Notebook: a helical minibinder against an archaeal acylphosphatase

The only tryptophan in the target lies within the site studied here, on a helix where greasy side chains sit close to charged ones. The target is an acylphosphatase from Archaea, and the sequence shown may be one domain of it. The binder is a minibinder of 73 residues. Every structure and every outcome below was computed by a prediction model; none was measured.

Target sequence: MNEKRVKKMMLNKRIVIEGEKVHNVGYRPFLLWKACELGIPNYDAKNVEEEGKQMMIVSFGGEENQLKSFIEFVKENYPPRAKVSGVSEDEPPERVMSMDSYIKFLHVEQLYELAHIPQIYKELKNVNGVIQI

Starting binder sequence: NNNKKLSDLNLEDKKELAKLFMKTSELSQRADELAEKIKKNGSASEKEREELRYLFREQKKVKEKTIDILFFR

Predicted starting complex, target first:
Amino acid sequence: MNEKRVKKMMLNKRIVIEGEKVHNVGYRPFLLWKACELGIPNYDAKNVEEEGKQMMIVSFGGEENQLKSFIEFVKENYPPRAKVSGVSEDEPPERVMSMDSYIKFLHVEQLYELAHIPQIYKELKNVNGVIQI
Amino acid sequence: NNNKKLSDLNLEDKKELAKLFMKTSELSQRADELAEKIKKNGSASEKEREELRYLFREQKKVKEKTIDILFFR
Repeated sequence: MNEKRVKKMMLNKRIVIEGEKVHNVGYRPFLLWKACELGIPNYDAKNVEEEGKQMMIVSFGGEENQLKSFIEFVKENYPPRAKVSGVSEDEPPERVMSMDSYIKFLHVEQLYELAHIPQIYKELKNVNGVIQI
Repeated sequence: NNNKKLSDLNLEDKKELAKLFMKTSELSQRADELAEKIKKNGSASEKEREELRYLFREQKKVKEKTIDILFFR
């Protein structure tokens, strides 16, 4: 192997994960964890629904070996509640946001999601047996 | 929102944040399921009350850990 073939180049890729159940199964944080583990510097994932079919579009950018490892992981590992029918590659995106920016968007979503639990308490205060939490 | 960071996140902090986000999804789902059961039954069992207290304490911990990672060293 000569040094001229060592990959230093940044590449962008996009994959589509589709299936009966790929939303609301913890998929986005699951994949975030793996992308972080592989050191992928540019990353986002978004849920898309078309005609009742659930899809997740994952855009990521980094070194070729990082991307190959990520794709291999996605094809072989699903969150426990996911029902995946396929993983396919799509046209590479021109730009992918930084991992740090994506994490900030997820943090905002986390705050809304966490606030849901105190709201449930408030809604339940009139139900017998819950009053004194 | 993205203008007040004190430092860039290292790899291990990002991995921990991902786990906290996964925990958030779990807590939210458990809370929804529990609330539906209690509303349908019109009451909460002792076990269900314990679970609700646990979810409340855990959501506070997750929030505090997330803030600590994002804004403190």

The tryptophan is Trp33 of the target. The binder met the site with two helices. In the modelled start, binder Phe21, on helix 1, lay among target Pro29, Leu32, Ile103, Leu106, His107 and Gln110. Further along helix 1, Lys39 paired with target Glu123, while helix 2 covered target Pro118 and Tyr121. Each mutant was compared with the parent, meaning the best design up to that point.

1. The first mutant carried glutamine in place of Asp8 and leucine in place of Phe21. It was inferior to the parent by the score, and the parent was kept. Asp8, in the leading loop, had no steady contact with the target, whereas Phe21 filled the greasy pocket described above. The mutant's placement was too uncertain for new contacts to be read. Leucine is smaller and has no ring, so it probably filled the pocket less well, though the two mutations were not separated.

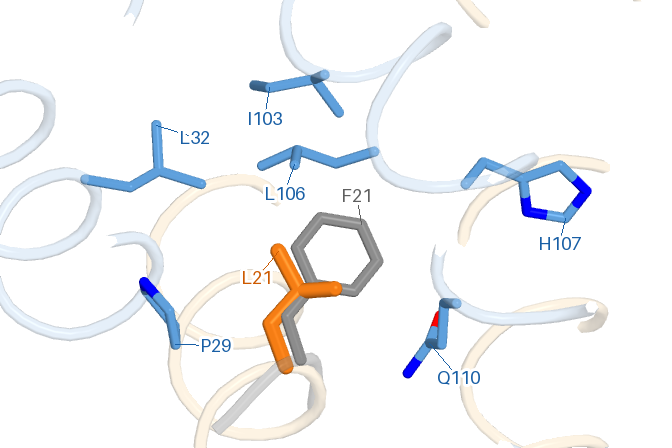
Close-up of leucine in place of Phe21, with the old side chain in gray, the new one in orange and target residues including Pro29, Leu32, Ile103 and His107 in blue. Only one of the repeated predictions is pictured each time, with dashes for its possible hydrogen bonds; the text counts only contacts that most of the models share.

2. Glycine in place of Ser28 was combined with alanine in place of Gly42. By the score this mutant was inferior, and the parent stayed. Ser28, on helix 1, had rested against target Glu113; Gly42, in the loop between the helices, came only marginally near Val127 and Asn128. No reliable pose was predicted for the mutant. Glycine has no side chain to offer Glu113, which may have contributed, but the pair cannot be untangled.

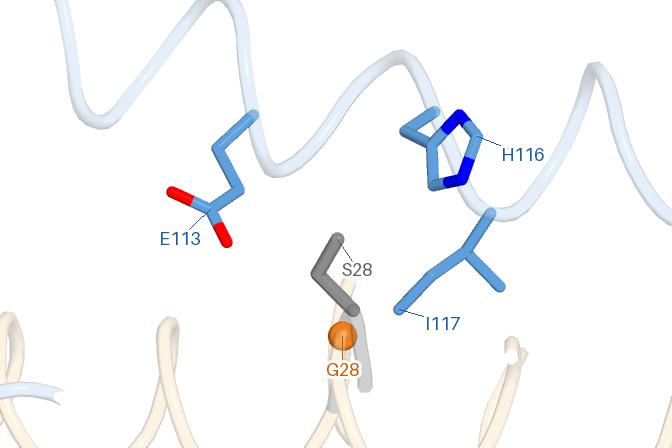
Close-up of glycine in place of Ser28, with target Glu113, His116 and Ile117.

3. Next came valine in place of Ile38, toward the end of helix 1. The mutant was superior to the parent by the score and became the new parent. Isoleucine had touched target Leu124, Val127 and Val130; valine kept only Leu124 among its predicted contacts. The contact list alone does not explain a gain. One inference is that the slightly smaller side chain fitted a tight spot more comfortably while remaining nonpolar.

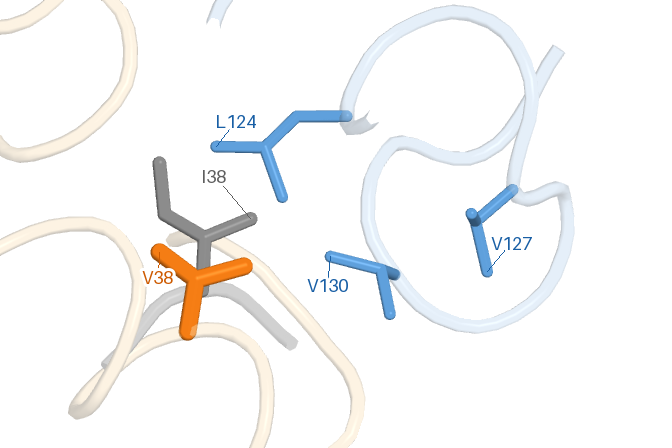
Close-up of valine in place of Ile38, with target Leu124, Val127 and Val130.

4. Methionine in place of Lys14 gave a mutant that scored as inferior, so it was set aside. Lys14, on helix 1, had formed a salt bridge with target Asp100 and lain against Cys36 and Ile103. With methionine, the model no longer settled on a dependable arrangement. A nonpolar side chain is probably a poor neighbor for the charged Asp100, even with Ile103 close by.

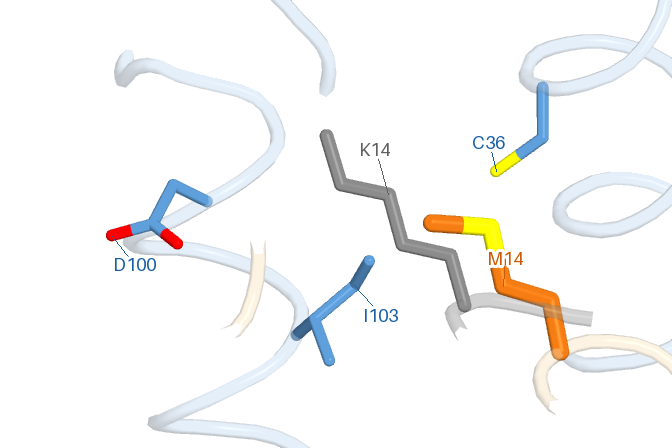
Close-up of methionine in place of Lys14, with target Cys36, Asp100 and Ile103.

5. Two tyrosines were introduced together, one in place of Lys15 and one in place of Val62. The mutant was far inferior by the score, and the parent was retained. Lys15, on helix 1, had touched target Trp33 and Glu37; Val62, on helix 2, had touched Leu114. The new complex could not be placed with confidence. Tyrosine is much bulkier than valine and lacks the positive charge of lysine, so either change may have hurt, and nothing here tells which.

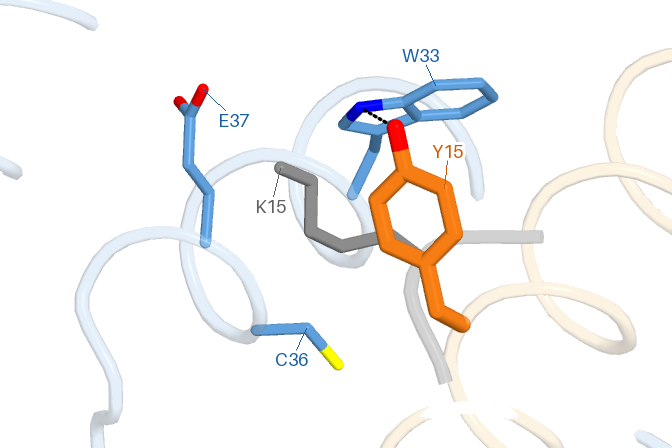
Close-up of tyrosine in place of Lys15, with target Trp33, Cys36 and Glu37.

6. Isoleucine in place of Leu11 was paired with glutamine in place of Met22, both on helix 1. Scored against the parent, the mutant was far inferior and was not carried forward. Leu11 had sat on target Cys36, and Met22 on Pro29 and Phe30. Neither new side chain could be assigned a trustworthy position. Glutamine puts a polar group where methionine had met nonpolar neighbors, a likely cost, although the share owed to isoleucine is unknown.

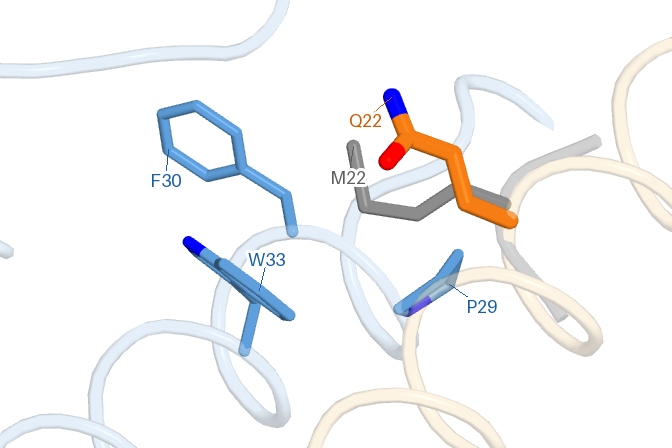
Close-up of glutamine in place of Met22, with target Pro29, Phe30 and Trp33.

7. Tyrosine in place of Gln29, on helix 1, and tyrosine in place of Phe56, on helix 2, were tried together. The mutant was superior by the score and was adopted as the parent. Gln29 had hydrogen-bonded to target Arg81; Tyr29 instead lay against that arginine. Tyr56 kept the contacts of phenylalanine with Pro118 and Tyr121. A salt bridge from binder Glu33 to Arg81 disappeared. An aromatic ring can sit favorably on a positive arginine, which may have helped, but the mutations were not tested apart.

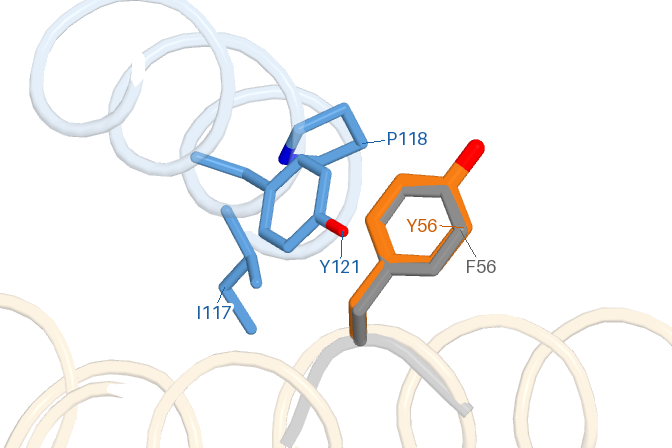
Close-up of tyrosine in place of Phe56, with target Ile117, Pro118 and Tyr121.

8. Aspartate in place of Ala31, midway along helix 1, was far inferior to the parent by the score. The parent therefore stood. Alanine had made only slight contact with target Ile117 and Ile120. The mutant yielded no pose worth interpreting. The simplest inference is that a negative charge was badly matched to these two nonpolar isoleucines.

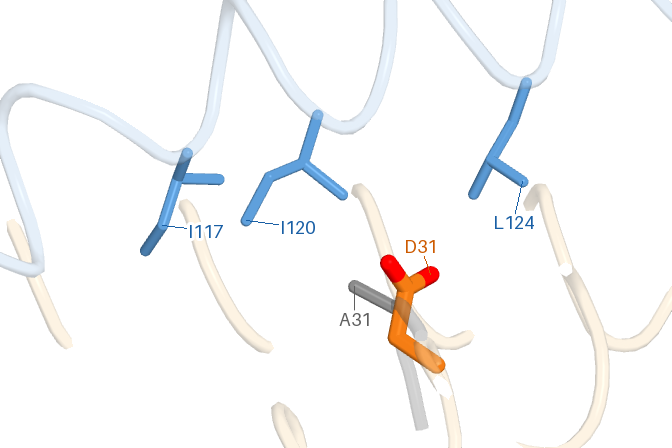
Close-up of aspartate in place of Ala31, with target Ile117, Ile120 and Leu124.

9. Alanine in place of Lys63, on helix 2, produced a far inferior mutant by the score, and the change was dropped. The long lysine had lain along target Leu114, while alanine scarcely reached it. Ser28 gained a hydrogen bond to Glu113, but Phe21 lost its contact with Ile103, and Thr24 and Thr66 both lost hydrogen bonds to Gln110. The shorter side chain probably left Leu114 less covered; why the drop was so large is less clear.

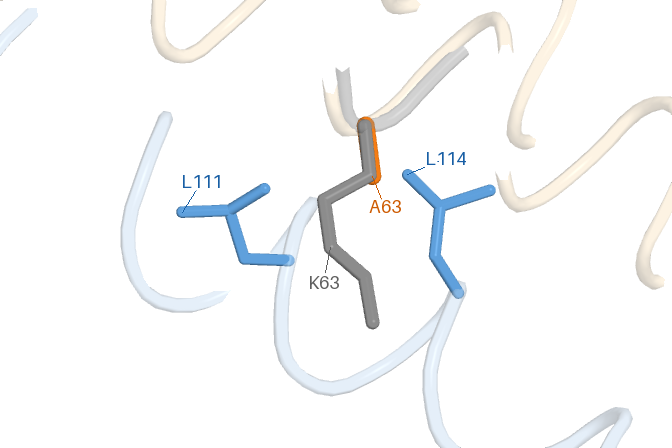
Close-up of alanine in place of Lys63, with target Leu111 and Leu114.

10. With tyrosine in place of Gln59, on helix 2, the mutant fell far below the parent by the score and went no further. Gln59 had touched target Ile117 and Pro118. Tyrosine held both and added Leu114, so the local contacts grew. Elsewhere, Phe21 lost Ile103 and Thr24 lost its contact and hydrogen bond with Gln110. The added bulk may have been paid for by these losses on helix 1.

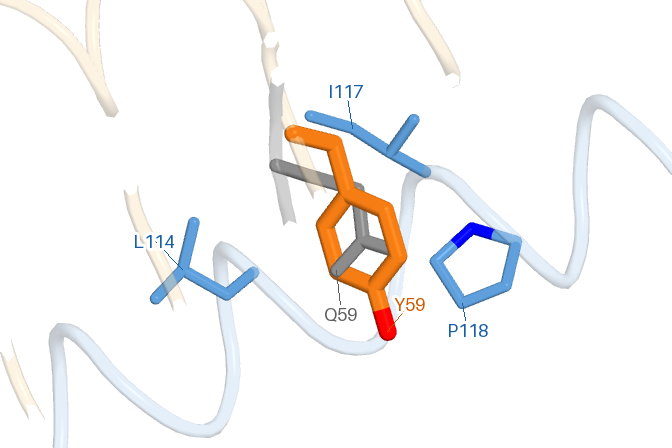
Close-up of tyrosine in place of Gln59, with target Leu114, Ile117 and Pro118.

11. Histidine in place of Arg49, at the start of helix 2, was superior by the score, and this mutant became the parent. Arginine had been only loosely near target Asn128 and Gln132. Histidine settled against Lys125. Arginine carries a full positive charge and histidine often does not, so histidine may be the easier neighbor for a lysine.

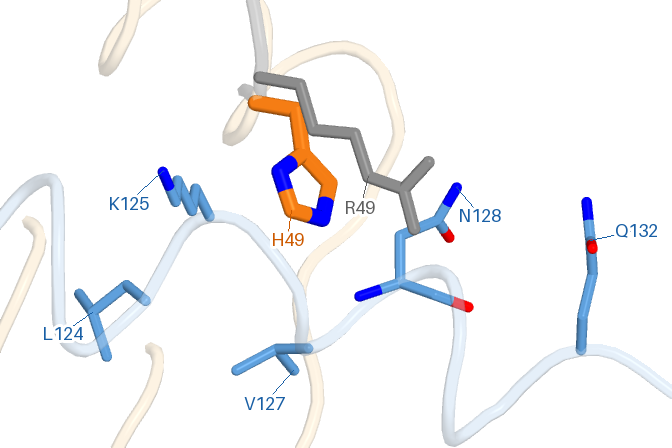
Close-up of histidine in place of Arg49, with target residues including Leu124, Lys125, Val127 and Asn128.

12. Glutamate in place of Arg53, on helix 2, scored about level with the parent, which was retained. Arginine had hardly met target Tyr121. Glutamate was modelled with a hydrogen bond to Tyr121 and a salt bridge with Lys125. Those additions look favorable on paper, yet the score did not move, and the contacts do not say why.

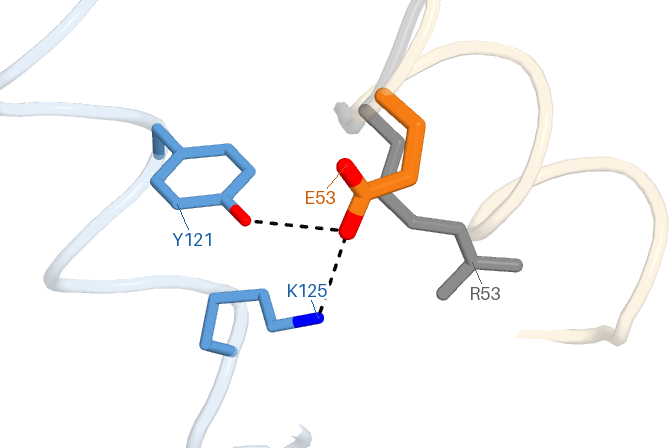
Close-up of glutamate in place of Arg53, with target Tyr121 and Lys125.

13. Position 38 was revisited with tyrosine in place of Val38. By the score the mutant was far inferior, and valine stayed. Both side chains touched target Leu124 and Val127, and Lys63 even gained Leu111. Contacts therefore do not account for the fall. Size may: tyrosine is much larger than the valine that had been favored here over isoleucine.

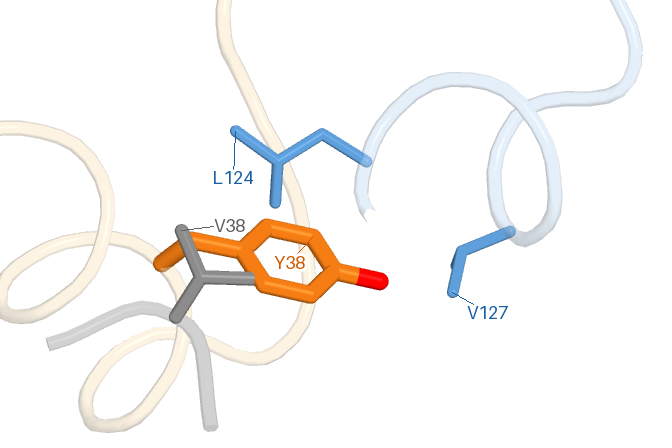
Close-up of tyrosine in place of Val38, with target Leu124 and Val127.

14. Lysine in place of His49 was joined with glutamine in place of Thr66, both on helix 2. The score placed this mutant as inferior, and the parent was unchanged. Lys49 left target Lys125 for Ile133. Gln66 kept the hydrogen bond to Gln110 and added one to His107. Lys15 lost Trp33, and Val38 lost Val127. Lysine restores a full positive charge near Lys125, which may be unwelcome, but the blame cannot be divided between the two mutations.

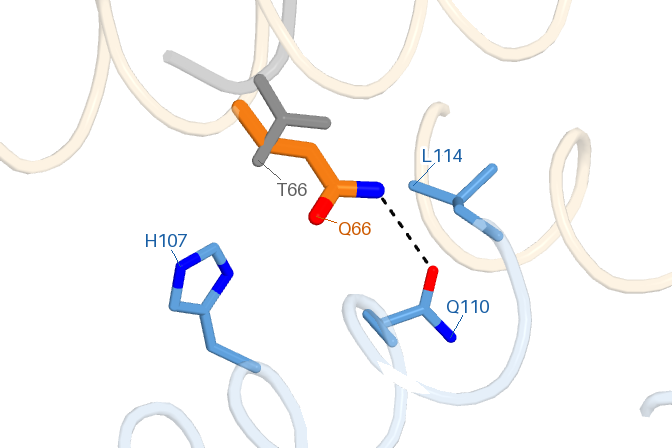
Close-up of glutamine in place of Thr66, with target His107, Gln110 and Leu114.

15. Lysine in place of Asp32 was made along with arginine in place of Ala35, both on helix 1. This mutant was superior to the parent by the score and replaced it. Asp32 had hydrogen-bonded to target His116; Lys32 lay against His116 and formed a salt bridge with Glu113. Arg35 kept Ile120, added Leu124 and paired with Glu123. Lys15 lost Trp33 and Glu37. Placing positive charges beside two target glutamates is the likely benefit, shared in unknown proportion.

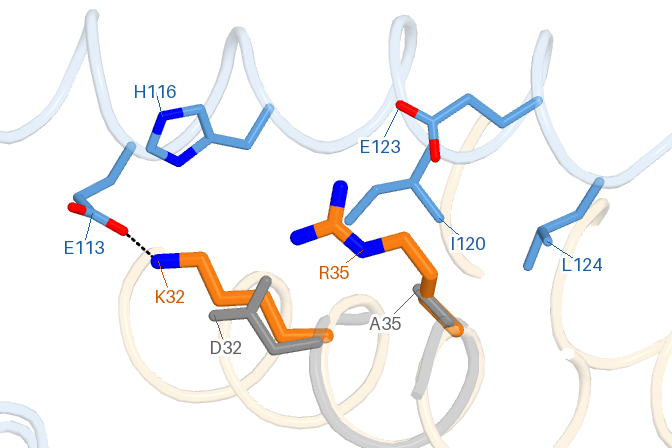
Close-up of arginine in place of Ala35 and lysine in place of Asp32, with target Glu113, His116, Ile120, Glu123 and Leu124.

16. Tyrosine in place of Ser7, in the leading loop, left the score essentially where it was, and the parent was kept. Serine had only brushed target Asp100 and Lys104, while tyrosine lay against Lys104. The extra contact brought no predicted advantage, and the model offers no clear reason.

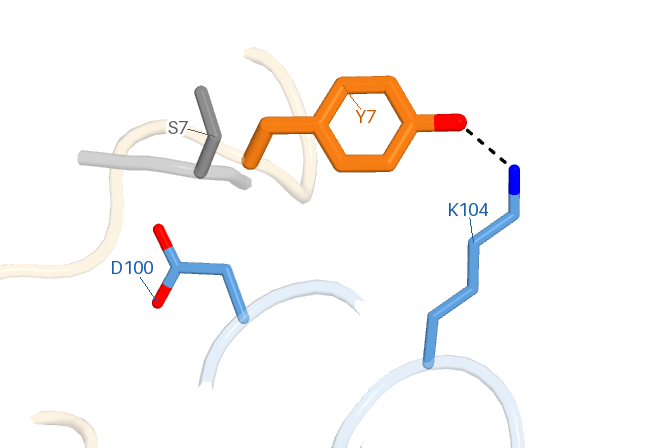
Close-up of tyrosine in place of Ser7, with target Asp100 and Lys104.

17. Lysine in place of Ser7 was combined with glutamine in place of Lys14. The mutant was superior by the score and became the parent. The backbone of Lys7 hydrogen-bonded to target Lys104. Gln14 gave up the salt bridge with Asp100 and touched Met99 and Ile103. Nearby, the backbone of Leu9 hydrogen-bonded to Asp100, and Leu9 and Leu17 both reached Ile103, while Leu11 lost Cys36 and Lys19 lost Trp33. The closer seating of the leading loop may explain the gain, but neither mutation can claim it alone.

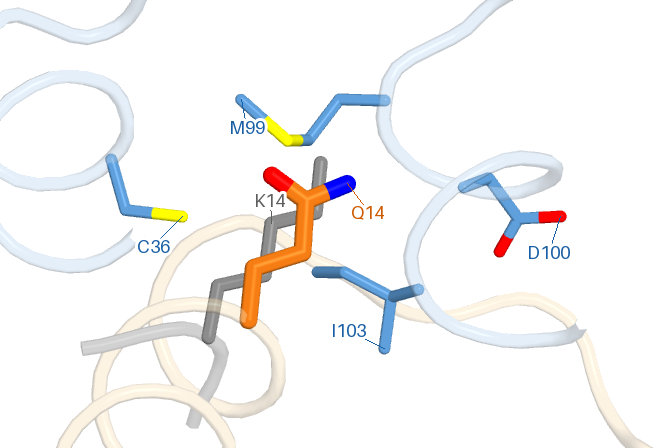
Close-up of glutamine in place of Lys14, with target Cys36, Met99, Asp100 and Ile103.

18. Tyrosine in place of Phe21 was tested with glutamate in place of Arg53. Against the parent, this mutant was far inferior by the score and was rejected. Tyr21 kept target Pro29, Leu32, Leu106 and Gln110 but lost Ile103 and His107. Glu53 again met Tyr121 and Lys125. Since glutamate alone had been neutral in an earlier parent, suspicion falls on tyrosine, whose polar hydroxyl probably suits this largely nonpolar pocket poorly.

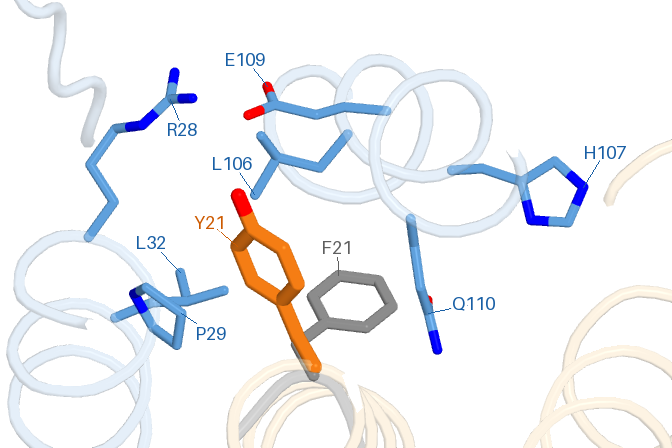
Close-up of tyrosine in place of Phe21, with target residues including Pro29, Leu32, Leu106, His107 and Gln110.

The best design overall was the mutant from paragraph 17. It differed from the start by Lys7, Gln14, Tyr29, Lys32, Arg35, Val38, His49 and Tyr56, and was far superior to it by the score. Its interface was predicted with confidence, though whether it binds in reality is unknown.

Final binder sequence: NNNKKLKDLNLEDQKELAKLFMKTSELSYRAKELREKVKKNGSASEKEHEELRYLYREQKKVKEKTIDILFFR

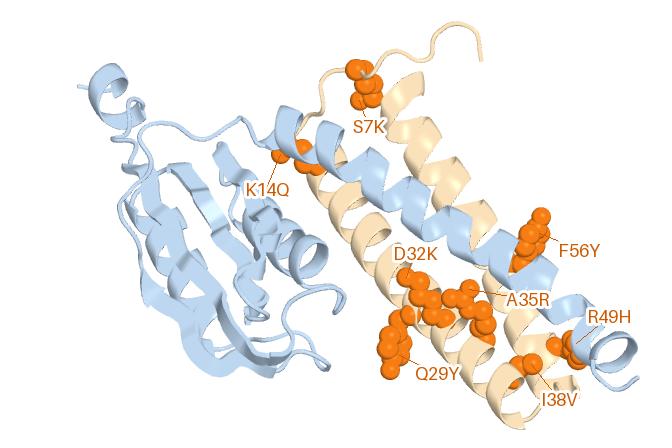
The whole final complex, with the target in pale blue, the binder in pale orange and the side chains that differ from the start as orange spheres.

Taken together, the predictions favor a binder whose first helix carries a large, nonpolar aromatic at position 21, set among target Pro29, Leu32, Ile103, Leu106 and His107. Both leucine and tyrosine there came with losses, though each had a companion mutation. Met22 should probably stay nonpolar against Pro29 and Phe30, and position 31 should stay free of negative charge beside Ile117 and Ile120.

Around this core, the predictions favor positive side chains facing the target's acidic residues: Lys32 toward Glu113 and Arg35 toward Glu123, a pair supported only jointly. Tyr29 against Arg81 also belongs to a favored pair. At position 38 a small nonpolar side chain is preferred, with valine ahead of isoleucine and tyrosine far behind.

On helix 2, Lys63 should keep its reach along Leu114, and Gln59 should not be enlarged to tyrosine. Histidine at position 49 is favored near Lys125 over arginine, and perhaps over lysine. At the leading loop, Lys7 with Gln14 is favored as a combination, while methionine at position 14 is best avoided. Finally, added contacts are no guarantee: Tyr59, Tyr38 and Glu53 all kept or gained neighbors without improving the predicted outcome.